User: The target is a bacterial MOSC domain-containing protein.

Target sequence: MDPSLLQINQKPKSKGKPGLPKTSTDYAIVSKQGLENDFNNFRSFKKKNDPNMALMLLSYDIIKNLNIEGWPVQPGDLGENLTFNNIDYSKFSPLQQYRVGEIEMEISFICDPCMTLKHLPYIGNEKVKDFIKTLVGRRGWYARVLKPGKIRKGDLLKKI

Starting minibinder: MSEEEREELRDRMMDLMRRFARRLRRRLRRRGFGDPEAQIIINIVMSRLYRIFRRIEDRLEELR

Computed backbone of the complex, before any changes:
Amino acid sequence: MDPSLLQINQKPKSKGKPGLPKTSTDYAIVSKQGLENDFNNFRSFKKKNDPNMALMLLSYDIIKNLNIEGWPVQPGDLGENLTFNNIDYSKFSPLQQYRVGEIEMEISFICDPCMTLKHLPYIGNEKVKDFIKTLVGRRGWYARVLKPGKIRKGDLLKKI
Amino acid sequence: MSEEEREELRDRMMDLMRRFARRLRRRLRRRGFGDPEAQIIINIVMSRLYRIFRRIEDRLEELR
Repeated sequence: MDPSLLQINQKPKSKGKPGLPKTSTDYAIVSKQGLENDFNNFRSFKKKNDPNMALMLLSYDIIKNLNIEGWPVQPGDLGENLTFNNIDYSKFSPLQQYRVGEIEMEISFICDPCMTLKHLPYIGNEKVKDFIKTLVGRRGWYARVLKPGKIRKGDLLKKI
Repeated sequence: MSEEEREELRDRMMDLMRRFARRLRRRLRRRGFGDPEAQIIINIVMSRLYRIFRRIEDRLEELR
């Protein structure tokens, strides 16, 4: 099975406060700053739209592994914009470049887990420290956008 | 820095990071880390090296 875009996740400003949970969409427009309809205060204000953090990616194998460990994670719950199927998270490495639909992107660095995950209904204040601890090194990857464009659910992830 | 020089620097850095990751994995295996644990450590180290590379790139552009 070829790697493909399983789900596109975003939190529009019209949906209220920034952060989690994100909702899925079949289609998105991507700029150098990330998904145009994704509201993320951390990247916008604290990191000043760092181009190396434009997109957040996650392979679905991490979600499956977390489910086996007893965490009922669903695509988008970890704050990733793009959930990819049929690729191990171990395949991603900094500086790799990929095409997805019309866009081209470069893997930058691993996402550190943070306290905003306490807002997931199955986590809360009591479990967030344990959840953050288990996510170190496997929460997902940031990527910078090399070529803007449109993406759709089902687009192939192709290394270039 | 020309676009060609930038591309060459990126390619050289990717090669160095790939070779370092292989050496790091071998050392972790010798110390008894399983493959999943080793990959977590490698991801963190490679991410830190990437950030250093990007800071060096930015600095070189400023010094031109």

Expert: All structures and binding effects discussed here come from computation, not from measurement.

User: The first trial is Met17Leu in the binder's first helix, where methionine rests against target Pro94. What happens?

Expert: The variant ranks lower than the start, so Met17 stays. Leucine leaves target Pro94 and only grazes Leu95, suggesting that its shorter, branched side chain lacks the necessary reach.

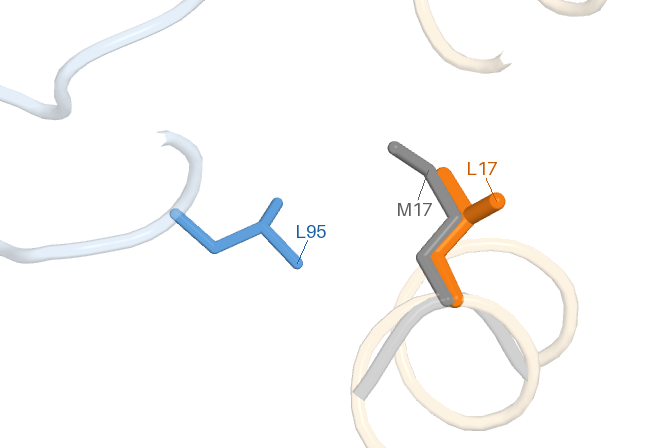
Met17Leu near target Leu95, with the old binder laid onto the new pose, the old side chain gray, the new one orange and target residues blue. Throughout, dashed lines are the polar contacts of just the one model drawn; a bond that most other predictions lack is treated as absent in the text.

User: What about Ser47Leu with Tyr50Pro in the second helix? Ser47 touches target Phe109 and hydrogen-bonds to the Ile110 backbone. Tyr50 hydrogen-bonds to target Asn52 and Glu106 and lies against Pro94, Leu95, Ser108 and Phe109.

Expert: The pair scores far below the start and is dropped. No reliable binding arrangement emerges. Proline removes the aromatic ring and probably distorts the helix, though leucine could also crowd the interface.

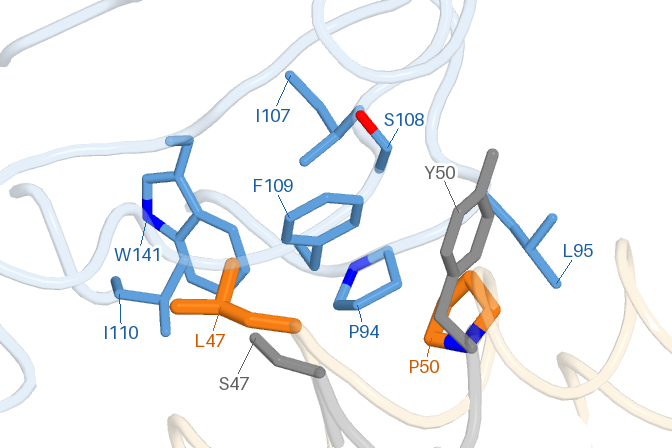
Tyr50Pro and Ser47Leu laid onto the earlier pose, near target Pro94, Leu95, Phe109 and Ile110.

User: How does Met14Gln with Glu57Leu fare? Met14, in the first helix, touches target Leu95, while Glu57, in the second, has no steady contact.

Expert: This is expected to be a much stronger binder and becomes the best design so far. Gln14 still meets target Leu95, which Leu57 brushes and binder Met17 now reaches too. Binder Ile40 gains target Val136, while binder Ile44 loses Gly137. Replacing a negative charge near a hydrophobic patch may help, but this trial cannot separate the two substitutions.

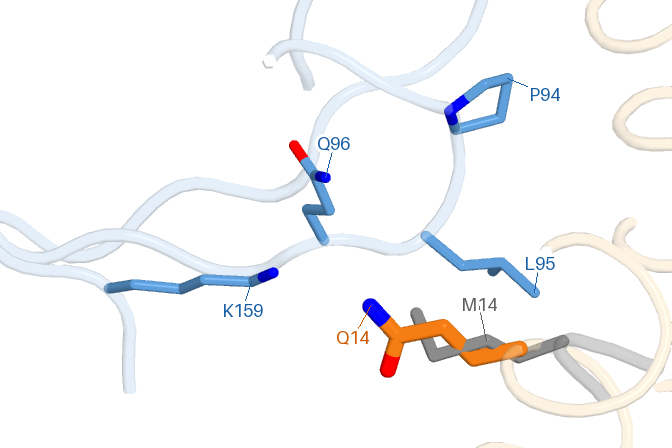
Met14Gln beside target Pro94, Leu95, Gln96 and Lys159.

User: And Gln14Met, Asn43Leu and Arg51Tyr together? Gln14 touches target Leu95. In the second helix, Asn43 hydrogen-bonds to the target's Gly137 backbone and touches Trp141, and Arg51 leans on target Phe109.

Expert: The combination underperforms the best design so far in silico and is not kept. Met14 contacts target Leu95 and Gln96, Leu43 moves to target Ile110 and Asp112, and Tyr51 hydrogen-bonds to target Asp50 while touching Asn52 and Phe109. Binder positions 43 and 47 both lose their bonds to the target backbone. Placing a greasy leucine beside a charged aspartate may be one cost.

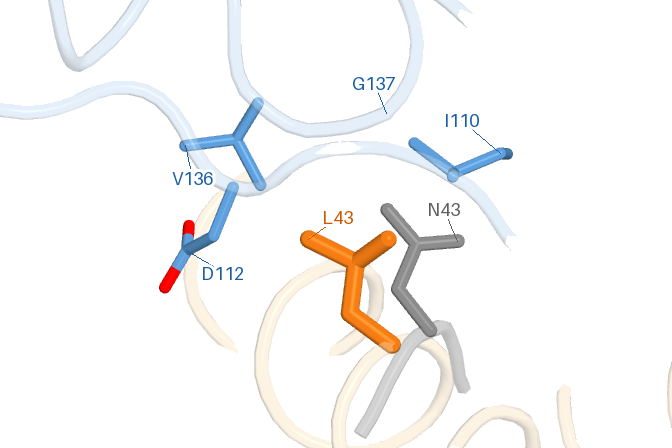
Asn43Leu near target Ile110, Asp112, Val136 and Gly137, with the old binder laid onto the new pose.

User: What does Arg54Phe do? This second-helix arginine forms a salt bridge with target Glu106 and lies against target Arg144, despite their like charges.

Expert: It is expected to hurt greatly, so Arg54 stays. Phenylalanine reaches target Leu95 but cannot pair with Glu106, and binder Ile40 loses target Val136. The salt bridge seems to be worth more than a hydrophobic contact and relief from repulsion combined.

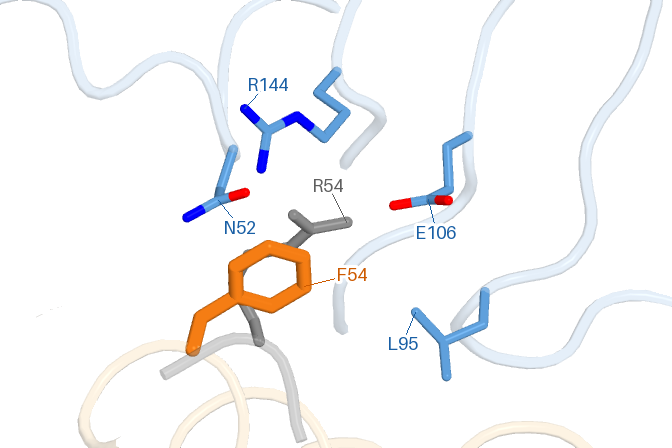
Arg54Phe among target Asn52, Leu95, Glu106 and Arg144.

User: Suppose Arg54Tyr comes with Gln14Val and Gln39Thr. Arg54 pairs with target Glu106, Gln14 touches target Leu95, and Gln39, early in the second helix, touches target Ser90.

Expert: That design ranks far lower than the best so far and is set aside. Val14 keeps target Leu95, Thr39 has no steady partner, and Tyr54 hydrogen-bonds to target Glu106 and touches Arg144. A neutral hydrogen bond may be a poor replacement for the salt bridge, although the other substitutions could contribute.

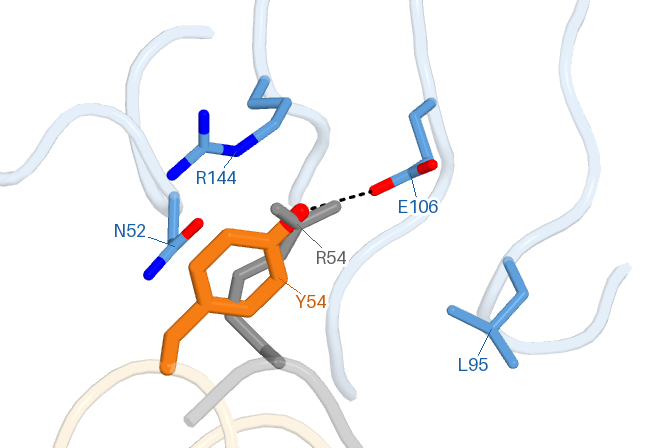
Arg54Tyr among target Asn52, Leu95, Glu106 and Arg144.

User: What about Met46Leu, Ile52Phe and Arg64Glu? In the binder's second helix, Met46 touches target Pro94 and Ile52 has no steady contact. Neither does Arg64 at the binder's tail.

Expert: The ranking is essentially unchanged, and none is carried forward. Leu46 still meets target Pro94, and the other two remain off the interface. Either hydrophobic side chain appears adequate at position 46.

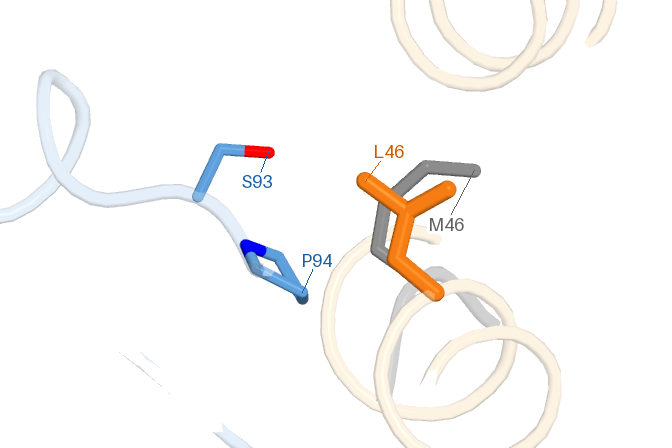
Met46Leu beside target Ser93 and Pro94.

User: How about Gln14Ala alone, where glutamine touches target Leu95?

Expert: It scores about level with the best design so far, which keeps Gln14. Alanine still reaches target Leu95, so a long side chain seems unnecessary. Binder Ile40 loses target Val136, and binder Tyr50 loses its hydrogen bond to target Glu106, with no evident net cost.

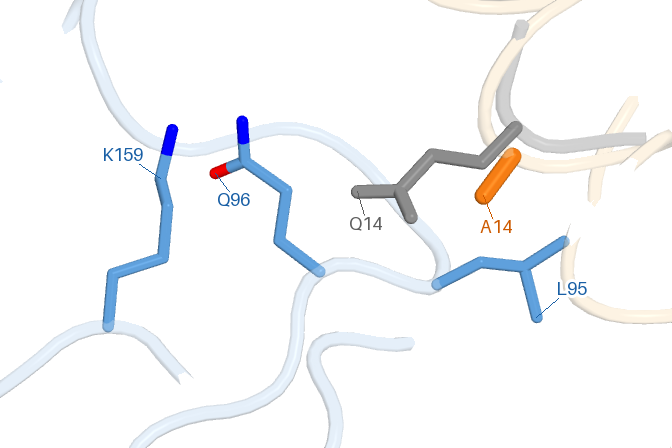
Gln14Ala beside target Leu95, Gln96 and Lys159.

User: And Asn43Ser? The asparagine bonds to the target's Gly137 backbone and rests against Trp141.

Expert: The variant is expected to be a weaker binder, so Asn43 remains. Serine keeps the contact with target Trp141 but loses the hydrogen bond. It is probably too short to span this part of the interface as asparagine does.

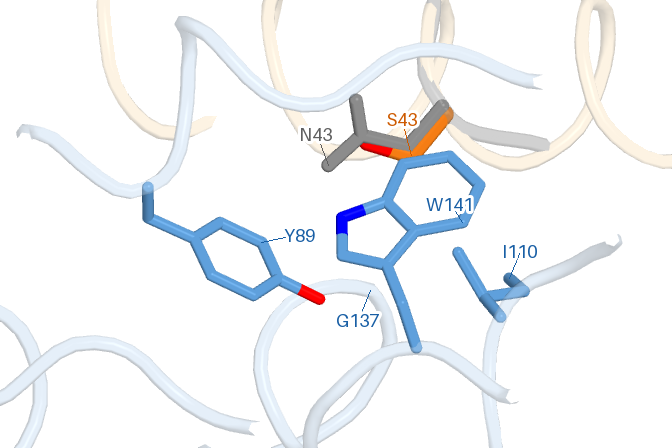
Asn43Ser among target Tyr89, Ile110, Gly137 and Trp141.

User: What happens with Ser47Ala? The serine touches target Phe109 and bonds to the Ile110 backbone.

Expert: This substitution is expected to help, and it joins the best design so far. Alanine keeps target Phe109 without the hydrogen bond. A methyl group may suit that aromatic neighbor better than a hydroxyl, and alanine also favors helices. Elsewhere, binder Gln14 gains a bond to the target's Leu95 backbone, and binder Gln39 moves from target Ser90 to Val136 and Gly137. Binder Asn43 loses target Gly137 and Trp141, so those contacts appear dispensable here.

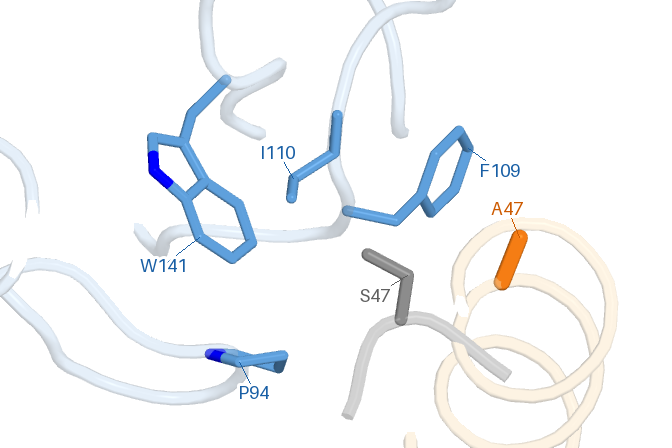
Ser47Ala among target Pro94, Phe109, Ile110 and Trp141.

User: How do Arg10Glu and Phe53Gly fare? Arg10, in the first helix, bonds to the target's Leu95 backbone and touches Leu95 and Gln97. Phe53 meets that leucine from the second helix.

Expert: They score far below the best design so far and are discarded. The binder can no longer be placed with confidence. Glutamate cannot donate arginine's hydrogen bond, while glycine removes a ring and tends to loosen helices. Either could undermine the hold on target Leu95.

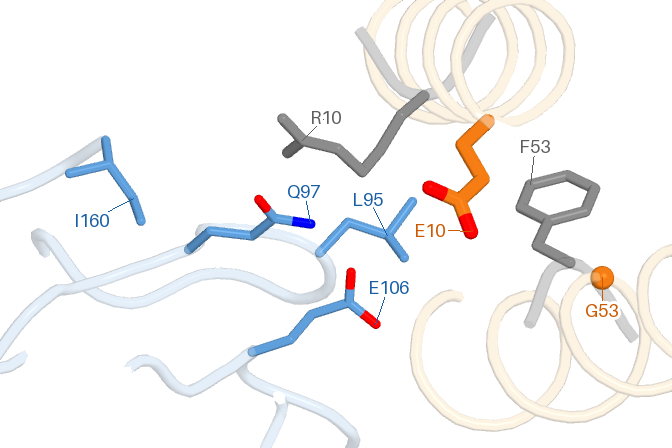
Arg10Glu and Phe53Gly near target Leu95, Gln97, Glu106 and Ile160.

User: What about Asp11Glu, Gln14Ala and Glu37Asp? Gln14 now touches target Leu95 and bonds to its backbone. Asp11 in the first helix and Glu37 in the second have no steady target partners.

Expert: Together they outperform the best design so far in silico, and all three are carried forward. Ala14 touches target Leu95 without the hydrogen bond, while Glu11 and Asp37 stay off the interface. Binder Arg18 gains target Ser93 and binder Pro36 gains target Val136, though binder Asp58 loses a salt bridge to target Arg144. These contacts do not clearly explain the gain, and Gln14Ala alone makes little difference in the earlier design.

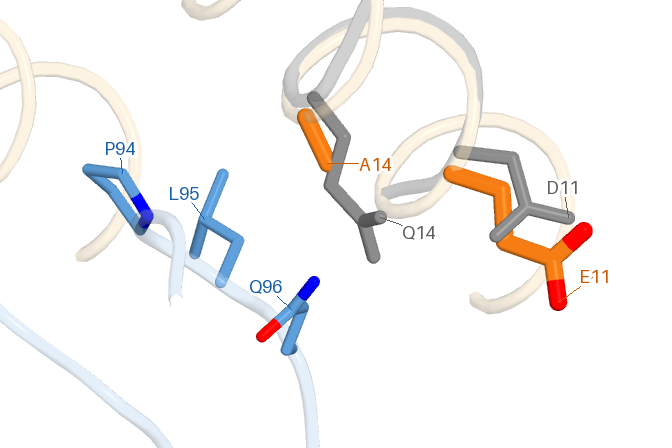
Gln14Ala and Asp11Glu with target Pro94, Leu95 and Gln96.

User: What does Met17Arg do, with methionine now lying against target Pro94 and Leu95?

Expert: A much weaker binder is expected, so Met17 stays. Arginine hydrogen-bonds to target Ser93 and keeps Pro94, but leaves Leu95. Binder Arg10 also loses its backbone bond, and binder Arg18 loses target Ser93. Together with Met17Leu, this suggests that the site needs both reach and hydrophobic character.

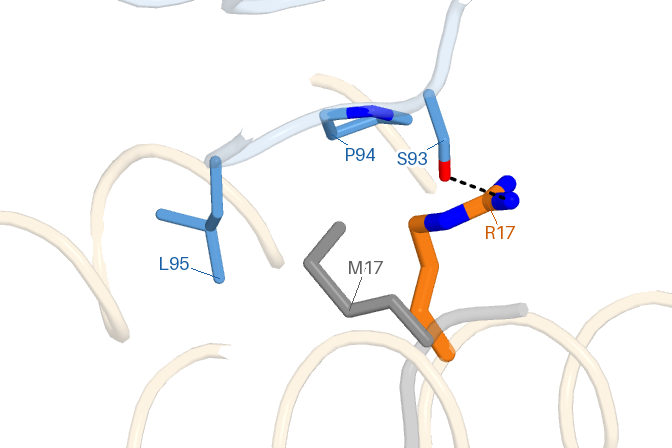
Met17Arg beside target Ser93, Pro94 and Leu95.

User: And Arg18Lys, Pro36Leu and Ala47Ser? Arg18, in the first helix, touches target Ser93. Pro36, at the start of the second, touches target Lys133 and Val136, and Ala47 meets target Phe109.

Expert: This set ranks lower than the best design so far and is not adopted. Lys18 keeps target Ser93 but sits near the like charge of Lys159. Leu36 shifts to target Arg138, and Ser47 regains its bond to the target's Ile110 backbone. Serine's return plausibly contributes, given the Ser47Ala trial, and charge repulsion may add to the cost.

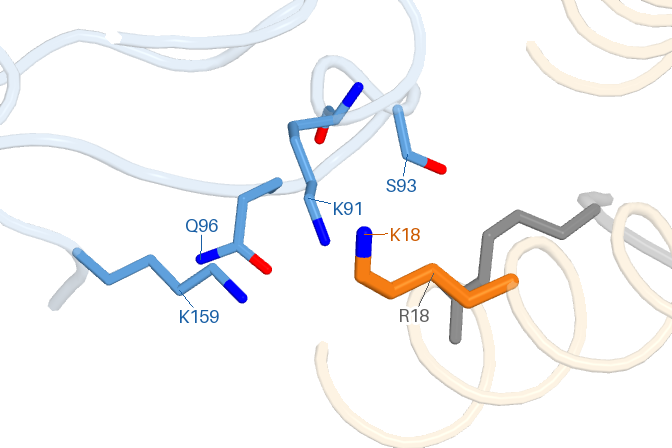
Arg18Lys near target Lys91, Ser93, Gln96 and Lys159.

User: How about Tyr50Ser? The tyrosine touches target Asn52, Leu95, Ser108 and Phe109, and both touches and hydrogen-bonds to Glu106.

Expert: It underperforms by a wide margin in silico, and Tyr50 is retained. The prediction yields no dependable pose. Serine has a hydroxyl too, but it probably cannot fill the ring's space or reach the same partners.

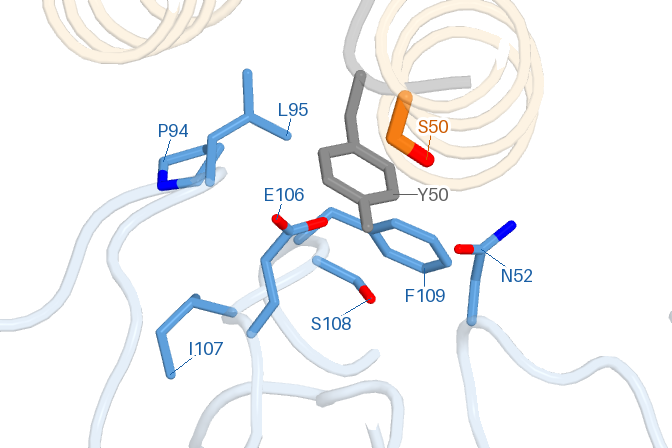
Tyr50Ser among target Asn52, Leu95, Glu106, Ser108 and Phe109.

User: What happens with Arg18Leu and Arg54Tyr? Arg18 touches target Ser93, and Arg54 pairs with target Glu106 beside Arg144.

Expert: The pair is expected to hurt badly and is not kept. Leu18 now meets target Asn52, Ser108 and Phe109, while Tyr54 bonds to target Asp112 and touches Val136 and Gly137. Such different partners imply that the binder has shifted across the surface, perhaps because the salt bridge no longer anchors it. Neither substitution can be blamed alone.

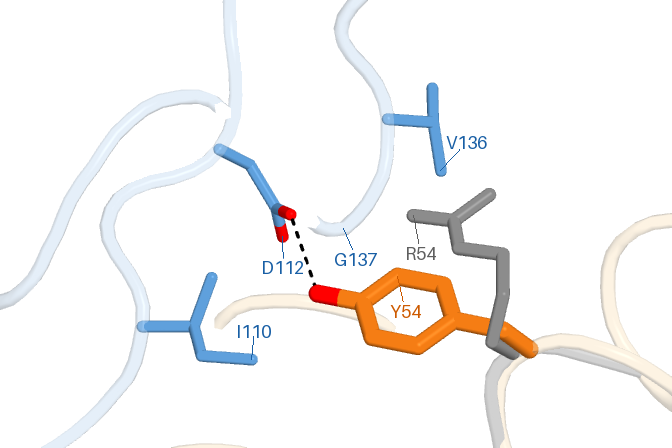
Arg54Tyr near target Ile110, Asp112, Val136 and Gly137, with the old binder laid onto the new pose.

User: Which design is best overall?

Expert: It carries Asp11Glu, Met14Ala, Glu37Asp, Ser47Ala and Glu57Leu, and it ranks far higher than the start, with a confidently predicted interface.

Final sequence: MSEEEREELRERMADLMRRFARRLRRRLRRRGFGDPDAQIIINIVMARLYRIFRRILDRLEELR

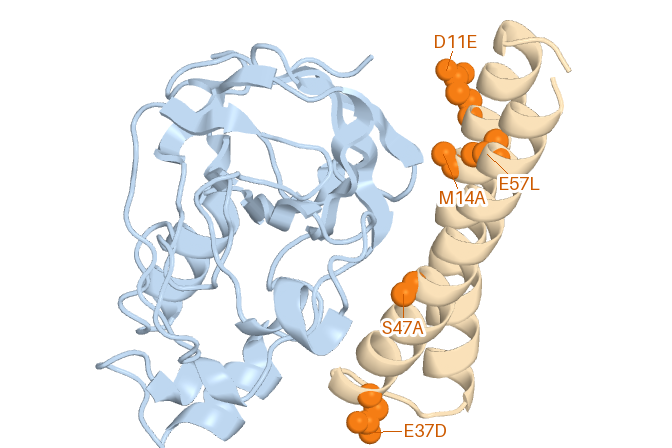
The whole final complex, with the target pale blue, the binder pale orange and side chains that differ from the start as orange spheres.

User: What does this target want from a binder?

Expert: The predictions favor surrounding target Leu95 from both helices, using binder Arg10, Ala14, Met17, Tyr50 and Phe53. Single substitutions support a long, flexible hydrophobic side chain at binder position 17, a large aromatic at 50, and a positive charge at 54 to pair with target Glu106. They also favor alanine over serine at 47, against target Phe109, and asparagine over serine at 43. Alanine suffices at 14. Support for binder Arg10, Phe53 and Leu57 is less direct, because each changes only alongside another substitution.

The predictions argue against shortening or charging Met17, shrinking Tyr50, or trading Arg54 for an aromatic, and probably against putting proline or glycine within the second helix's binding face. Here they reward close hydrophobic fit and the salt bridge more consistently than an extra hydrogen bond.